Shaping a nanobody against V-type ATP synthase subunit F

The target is V-type ATP synthase subunit F from a Thermoprotei archaeon: MTIVAIGSDISIESLKILGARVLLVKDIENKDELAQIYSTILDSRAVIIEEELYKVVSNDLENILSTMSRPPLLIVVPNFKKPETDRLKELHERISLAIGVKLKWSK

The starting binder is a nanobody of 114 residues: QVQLVESGGGLVQAGGSLRLSCAASGSIDNFVFMGWYRQAPGKQRELVAAILSDGRTNYADSVKGRFTLSRDNAKNTVYLQMNSLKPEDTAVYYCNVKTLESYWGQGTQVTVSS

A model of the two together, with the target as the first chain:
Amino acid sequence: MTIVAIGSDISIESLKILGARVLLVKDIENKDELAQIYSTILDSRAVIIEEELYKVVSNDLENILSTMSRPPLLIVVPNFKKPETDRLKELHERISLAIGVKLKWSK
Amino acid sequence: QVQLVESGGGLVQAGGSLRLSCAASGSIDNFVFMGWYRQAPGKQRELVAAILSDGRTNYADSVKGRFTLSRDNAKNTVYLQMNSLKPEDTAVYYCNVKTLESYWGQGTQVTVSS
């Protein structure tokens, strides 16, 4: 099962090297994009999401996820502004650490 | 602005059925998701059922197979069919519609006697 990465900057496409599918969000205040974020998360087993986007959806999302018997693993990461090869390794390490942090559903 | 009006709550015996209705004033064509929450006394409000704009439905595990969420676009109304009701389903049920903003109804009481 592939990981889905959701971010607002084109640099998130670099996560495809790690086998992730990517959702690029251009306008979080666009209804269709907002709906796609929710449906993508609900369809996935593991999701990497940019912190800025997560803040927008987190209240409603956490309510929906709390009703699921097998909710997706959510990994909230800092903004992906300038990923490079060395930064891909650094990001992979952050994601690994964040897995432990994201074992808790509520804030 | 959207206003939501719930109806259909009441007292019912365990094993019985109720159908909740939520009529919306104003357009909800731009919704992201809509559905129902419930809150029992002394407990946190919890999501019961939601329908996303793509038609996908999501249900709390405690109600799967018993509750069915549906929508009537022509009447601008969302329904929750509640079957095989249990005393633990007793709560105030709230309709919720999320567009860019979140709208809530006033709530309707459902009481299930054993």

The site spans two helical stretches of the target, roughly K31 to D43 and D60 to T67, and the loop that follows. It mixes hydrophobic side chains, such as Y38, L42 and I64, with polar S39 and acidic D43 and D60. Numbering runs sequentially along each chain and follows no antibody scheme.

All structures and binding effects here are computed, not measured. Each round mutates the best design so far, called the parent.

Round 1. What does S to G at position 53, in the binder's CDR2 loop, do?

Result: Computed binding goes down, and the parent stays. S53 only grazes target A35, yet the glycine variant cannot be placed reliably on the target. Added backbone flexibility may matter more than the loss of that faint contact.

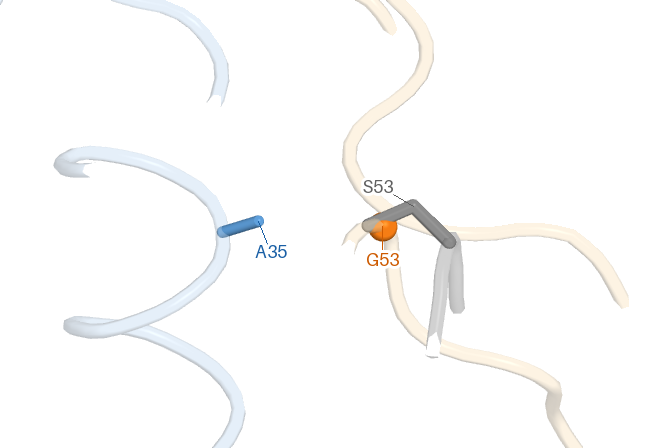
S to G at position 53 near target A35, with the old side chain gray, the new one orange and target residues blue. Only one of the repeated predictions is pictured each time, with dashes for its possible hydrogen bonds; the description keeps to bonds found in a majority of the models.

Round 2. What comes of combining L to F at position 52, S to A at position 53 and N to Y at position 58?

Result: The trio is predicted to improve binding greatly and becomes the parent. F52 rests against target Y38, S39 and L42, as leucine did, while A53 makes only glancing contacts. N58 hardly reached target I64 and M68, but Y58 packs against L42 and M68. Binder D54 and L47 also gain hydrogen bonds to target S39 and T67, respectively. The rings plausibly cover the hydrophobic patch more fully, though this round cannot divide the credit.

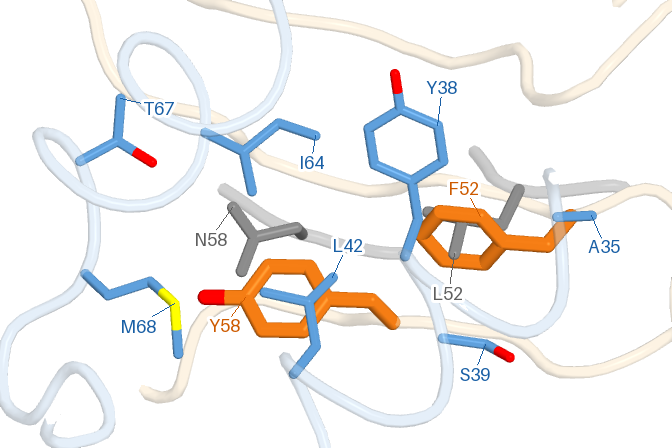
L to F at position 52 and N to Y at position 58, with target residues including Y38, L42 and M68.

Round 3. How does S to D at position 102, in CDR3, fare?

Result: Predicted binding is about the same, so the mutation is dropped. Serine brushes target D60, while aspartate has no lasting contact. Elsewhere, binder D61 gains a salt bridge to target R70 and binder F33 loses target Y38, changes that may offset each other.

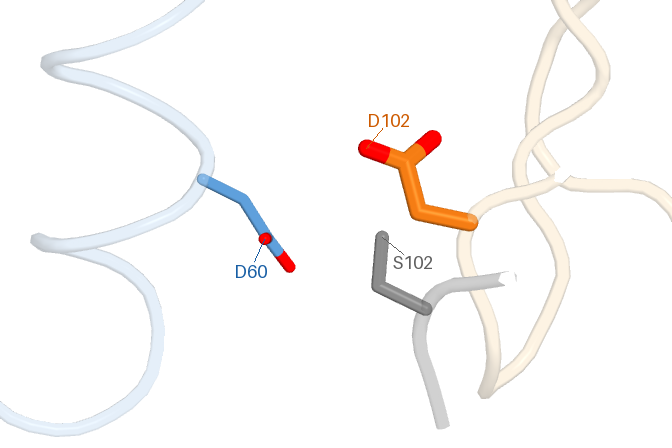
S to D at position 102, beside target D60.

Round 4. What happens with F to N at position 33, in CDR1?

Result: Computed binding falls sharply, and F33 stays. Its ring lies against target Y38, D60 and I64, whereas the asparagine variant has no dependable placement. A small polar amide is probably a poor substitute between a tyrosine and an isoleucine.

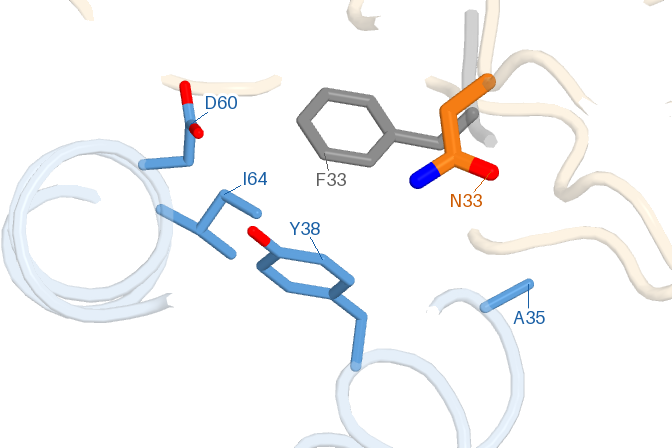
F to N at position 33, overlaid on the parent's pose near target Y38, D60 and I64.

Round 5. What about T to I at position 57, in CDR2?

Result: This is predicted to improve binding, and I57 is carried forward. Neither side chain keeps a steady hold on the target, so the contacts do not explain the gain. An indirect effect on neighbouring binder residues R56 and Y58 is possible.

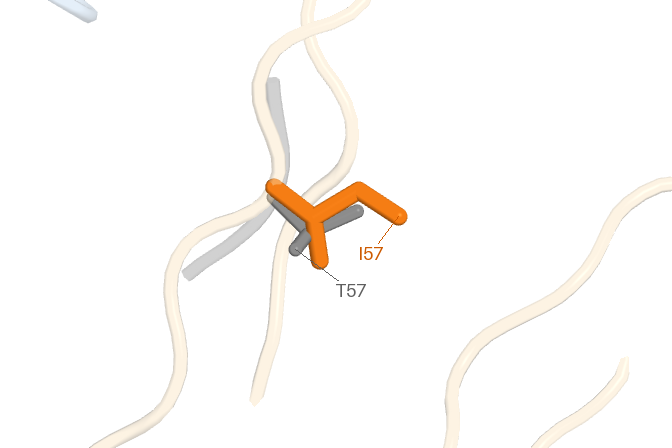
T to I at position 57, with no target residue near enough to draw.

Round 6. What follows from F to A at position 52?

Result: Computed binding goes far down, and the parent is kept. Phenylalanine covers target Y38, S39 and L42, but with alanine no convincing complex emerges. A lone methyl group presumably leaves too much of that surface uncovered.

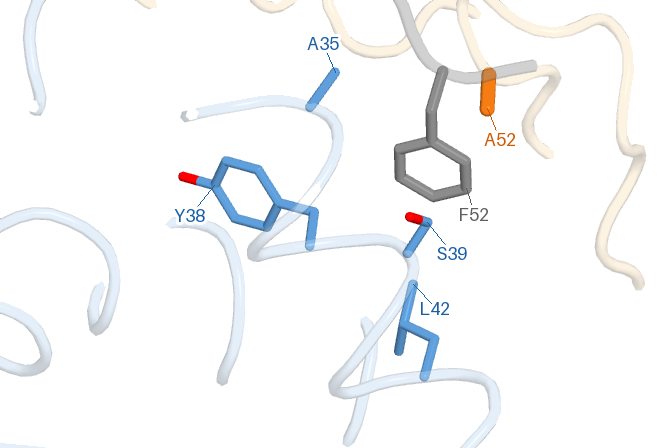
F to A at position 52, facing target A35, Y38, S39 and L42.

Round 7. How does the design respond to K to M at position 98, in CDR3?

Result: The mutation is predicted to impair binding and is set aside. Lysine lies against target D60 and forms a salt bridge with it. Methionine packs against both D60 and Y38 but has no charge, and binder F33 and F52 each lose some packing. The new hydrophobic contact apparently cannot repay these losses.

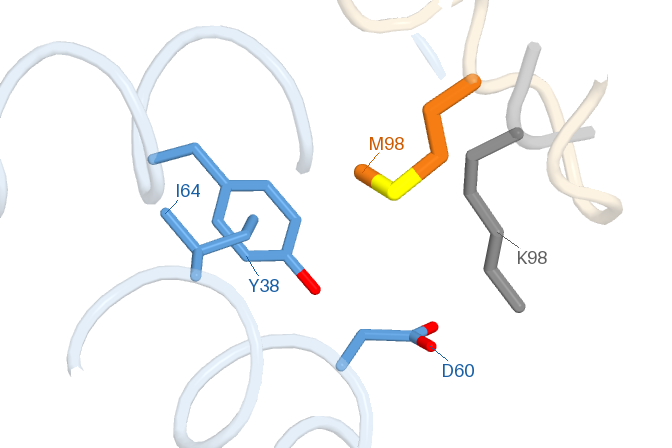
K to M at position 98, with target Y38, D60 and I64.

Round 8. What is the effect of Y to Q at position 58?

Result: Computed binding hardly moves, and Y58 remains. Tyrosine packs against target L42 and M68, while glutamine merely skims M68. The binder shifts, bringing its L47 and F52 against target I64, which may compensate. A ring at 58 therefore seems dispensable.

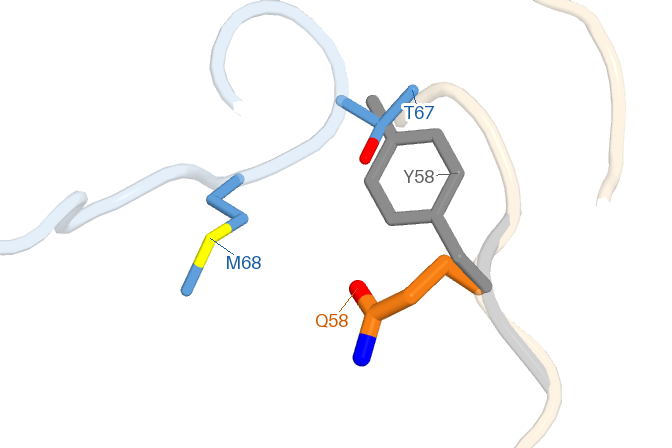
Y to Q at position 58 near target T67 and M68, with the parent overlaid on the variant's pose.

Round 9. Where does F to I at position 52 lead?

Result: Predicted binding stays roughly level, and the parent keeps F52. In place of the ring's packing on target Y38, S39 and L42, isoleucine only brushes L42 and I64. The binder repositions, and its framework residues Y37 and L47 engage target N63, perhaps making up the difference.

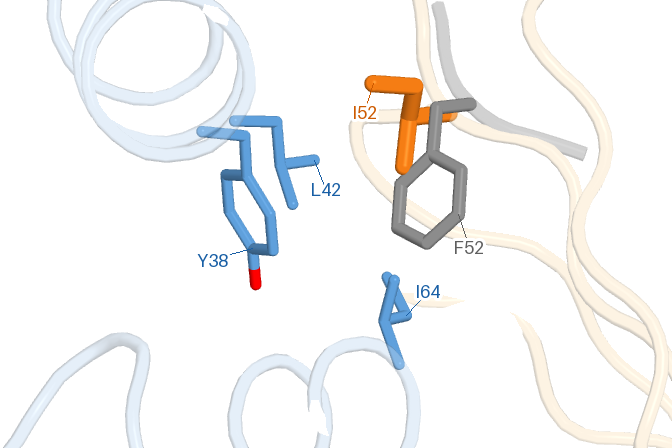
F to I at position 52 near target Y38, L42 and I64, with the parent overlaid on the variant's pose.

Round 10. What does R to D at position 56, in CDR2, bring?

Result: It is predicted to impair binding severely, so R56 stays. Arginine leans on target S39 and hydrogen bonds to T40, and in the starting design it forms a salt bridge with D43. The aspartate variant cannot be positioned with confidence. Its shorter reach and a negative charge near target D43 are likely causes.

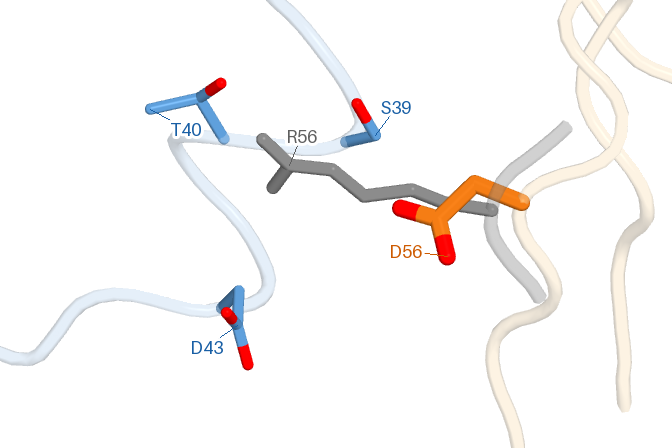
R to D at position 56, overlaid on the parent's pose near target S39, T40 and D43.

Round 11. How do F to R at position 52, D to E at position 54 and Y to E at position 58 work together?

Result: Computed binding drops steeply, and none is kept. In the parent, F52 and Y58 share the patch around target L42, while D54 touches target Q36 and hydrogen bonds to S39. The variant has no reliable bound arrangement. Burying charges on a hydrophobic patch is probably costly, but no single mutation can be blamed.

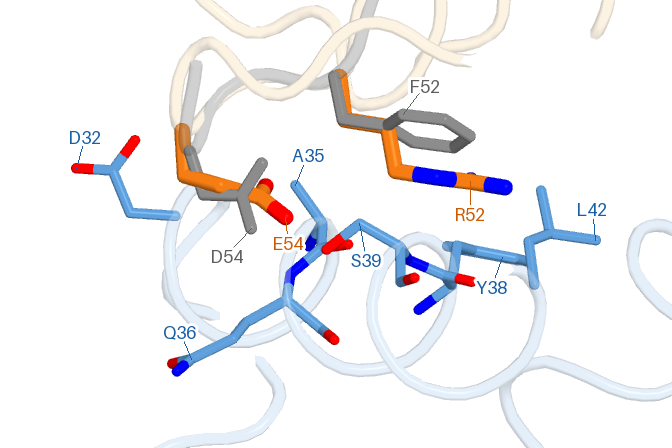
F to R at position 52 and D to E at position 54, overlaid on the parent's pose near target Q36, Y38, S39 and L42.

Round 12. What about F to R at position 31, V to G at position 32 and Y to F at position 58?

Result: Predicted binding is far weaker, and the parent stands. Binder F31 only grazes target K31, but V32 sits against target L34, A35 and Y38, and Y58 against L42 and M68. The variant's placement is uncertain. Removing the valine side chain is a plausible cause, though it is not tested alone.

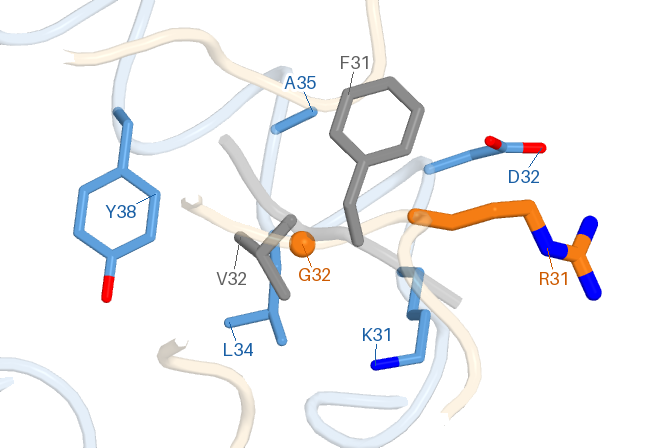
F to R at position 31 and V to G at position 32, with target K31, D32, L34, A35 and Y38.

Round 13. What happens with N to H at position 30, F to G at position 52 and Y to W at position 58?

Result: Together they are predicted to impair binding heavily and are discarded. Binder N30 has just a faint contact with target K31, whereas F52 and Y58 both press on target L42. No trustworthy complex emerges for the variant. Given round 6, stripping position 52 could be enough, leaving the other two mutations unjudged.

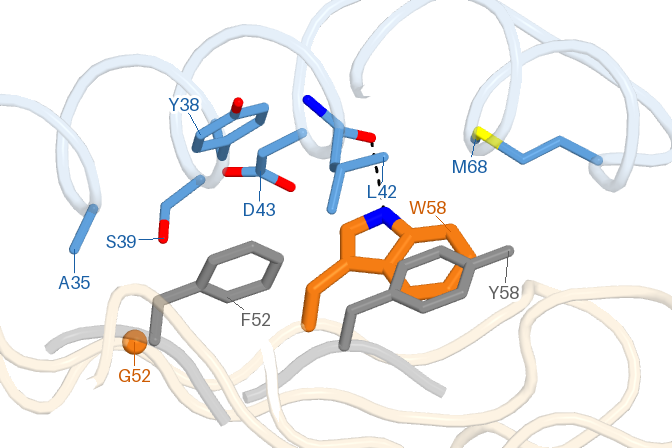
F to G at position 52 and Y to W at position 58, with target residues including Y38, L42 and M68.

Round 14. How does F to D at position 33 turn out?

Result: Computed binding plunges, so F33 is retained. Here the ring contacts target Y38 and I64, and the aspartate variant finds no clear position. Repulsion from target D60 may contribute, but neutral asparagine also does badly, pointing to lost hydrophobic bulk as the shared cause.

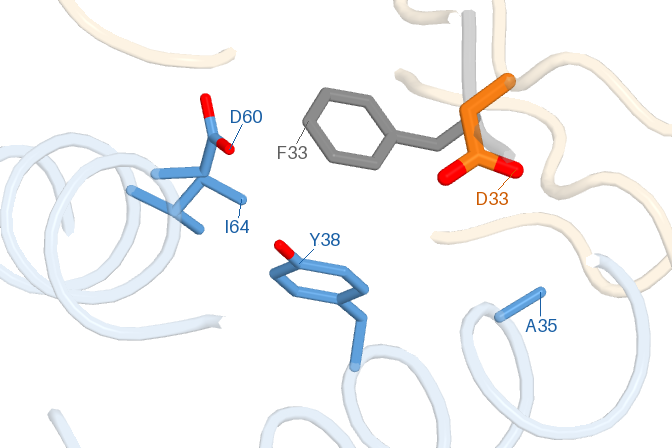
F to D at position 33, overlaid on the parent's pose near target Y38, D60 and I64.

Round 15. What does M to I at position 34, in CDR1, do?

Result: Computed binding goes up, and this variant becomes the parent. Neither residue has a stable target contact. Elsewhere, binder Q44 and L47 gain packing on target T67 and I64, respectively, while binder F33 leaves I64 and L47 loses its hydrogen bond to T67. This position usually points into a nanobody's core, so isoleucine may adjust the binding face from within.

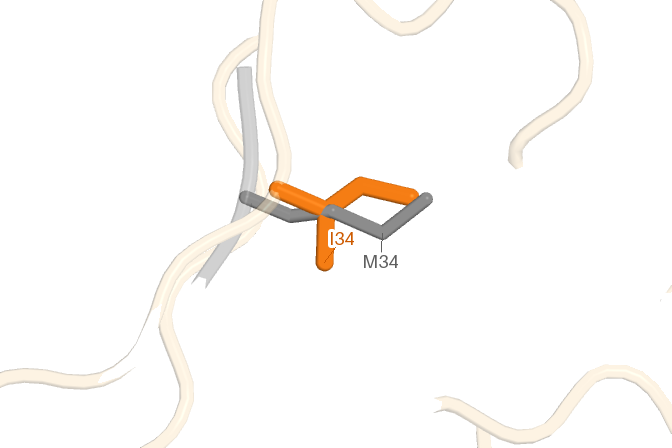
M to I at position 34, with no target residue close enough to show.

Round 16. What is the outcome of F to H at position 52?

Result: A large loss of binding is predicted, and F52 stays. Its packing on target Y38, S39 and L42 gives way to a poorly defined complex. Histidine is aromatic but smaller and more polar, suggesting that a ring alone is not enough.

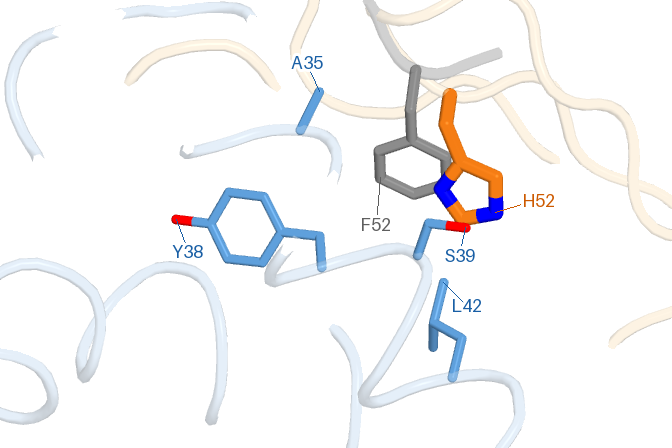
F to H at position 52, with target A35, Y38, S39 and L42.

Round 17. How does D to L at position 29, in CDR1, play out?

Result: Computed binding goes down by a wide margin, and D29 is kept. Both side chains barely reach target K31. Farther away, binder Q44 and E46 lose target T67 while Y37 gains it. These contacts do not explain so large a drop, although aspartate might help shape the loop.

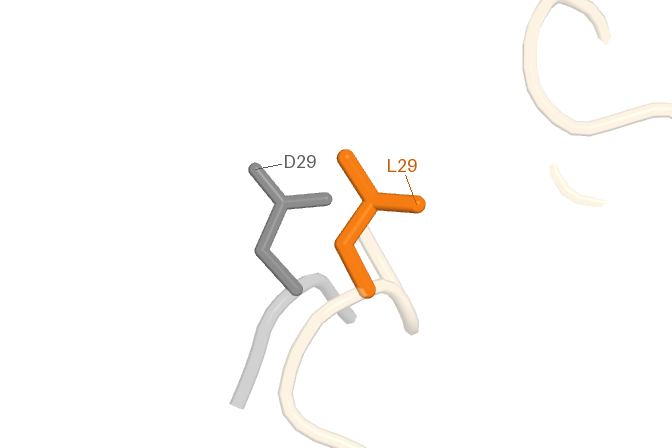
D to L at position 29, with no target residue within drawing range.

Round 18. What comes of F to L at position 52, which restores the starting residue?

Result: The reversal is predicted to impair binding greatly, and the parent holds. Leucine keeps target Y38 but loses S39 and L42, and the binder shifts, pulling its Q44 and E46 off target T67. This supports a role for F52 in round 2's gain. Since equally sized isoleucine is tolerated in an earlier parent, shape or the surrounding sequence probably matters too.

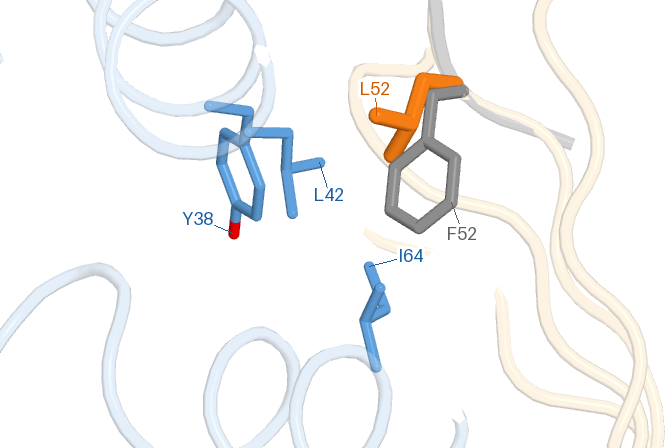
F to L at position 52 near target Y38, L42 and I64, with the parent overlaid on the variant's pose.

The best design comes from round 15 and is predicted to bind far better than the start, with a confidently modelled interface. Its new residues are I34, F52, A53, I57 and Y58: QVQLVESGGGLVQAGGSLRLSCAASGSIDNFVFIGWYRQAPGKQRELVAAIFADGRIYYADSVKGRFTLSRDNAKNTVYLQMNSLKPEDTAVYYCNVKTLESYWGQGTQVTVSS

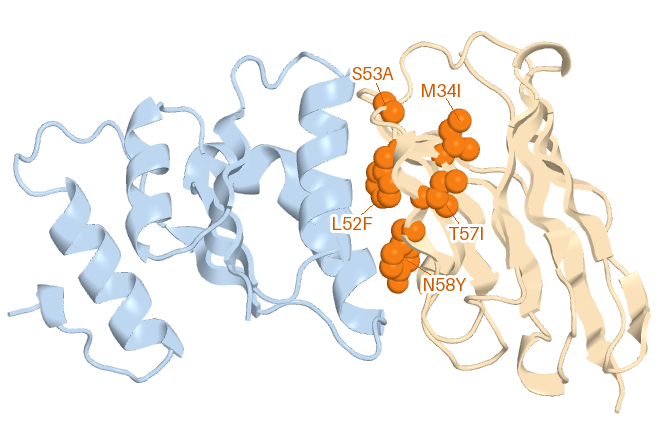
The final complex, with the target pale blue, the binder pale orange and side chains that differ from the start as orange spheres.

For this target, the predictions favor a hydrophobic centre, with binder V32, F33 and F52 gathered around target Y38. Position 33 appears to need nonpolar bulk. Position 52 favors phenylalanine, matched only by isoleucine among the replacements tried. Binder Y58 adds cover over target L42, though glutamine does about as well, and isoleucines at 34 and 57 help without steady target contacts.

Around that centre, the predictions favor matched polar partners, especially positive binder R56 and K98 opposite target D43 and D60. Binder D54 also hydrogen bonds to target S39, and binder D61 pairs with target S69 and R70. They argue against small or polar residues at 33 and 52, leucine at 29 or 52, glycine at 53, an acid at 56 and removing the charge at 98.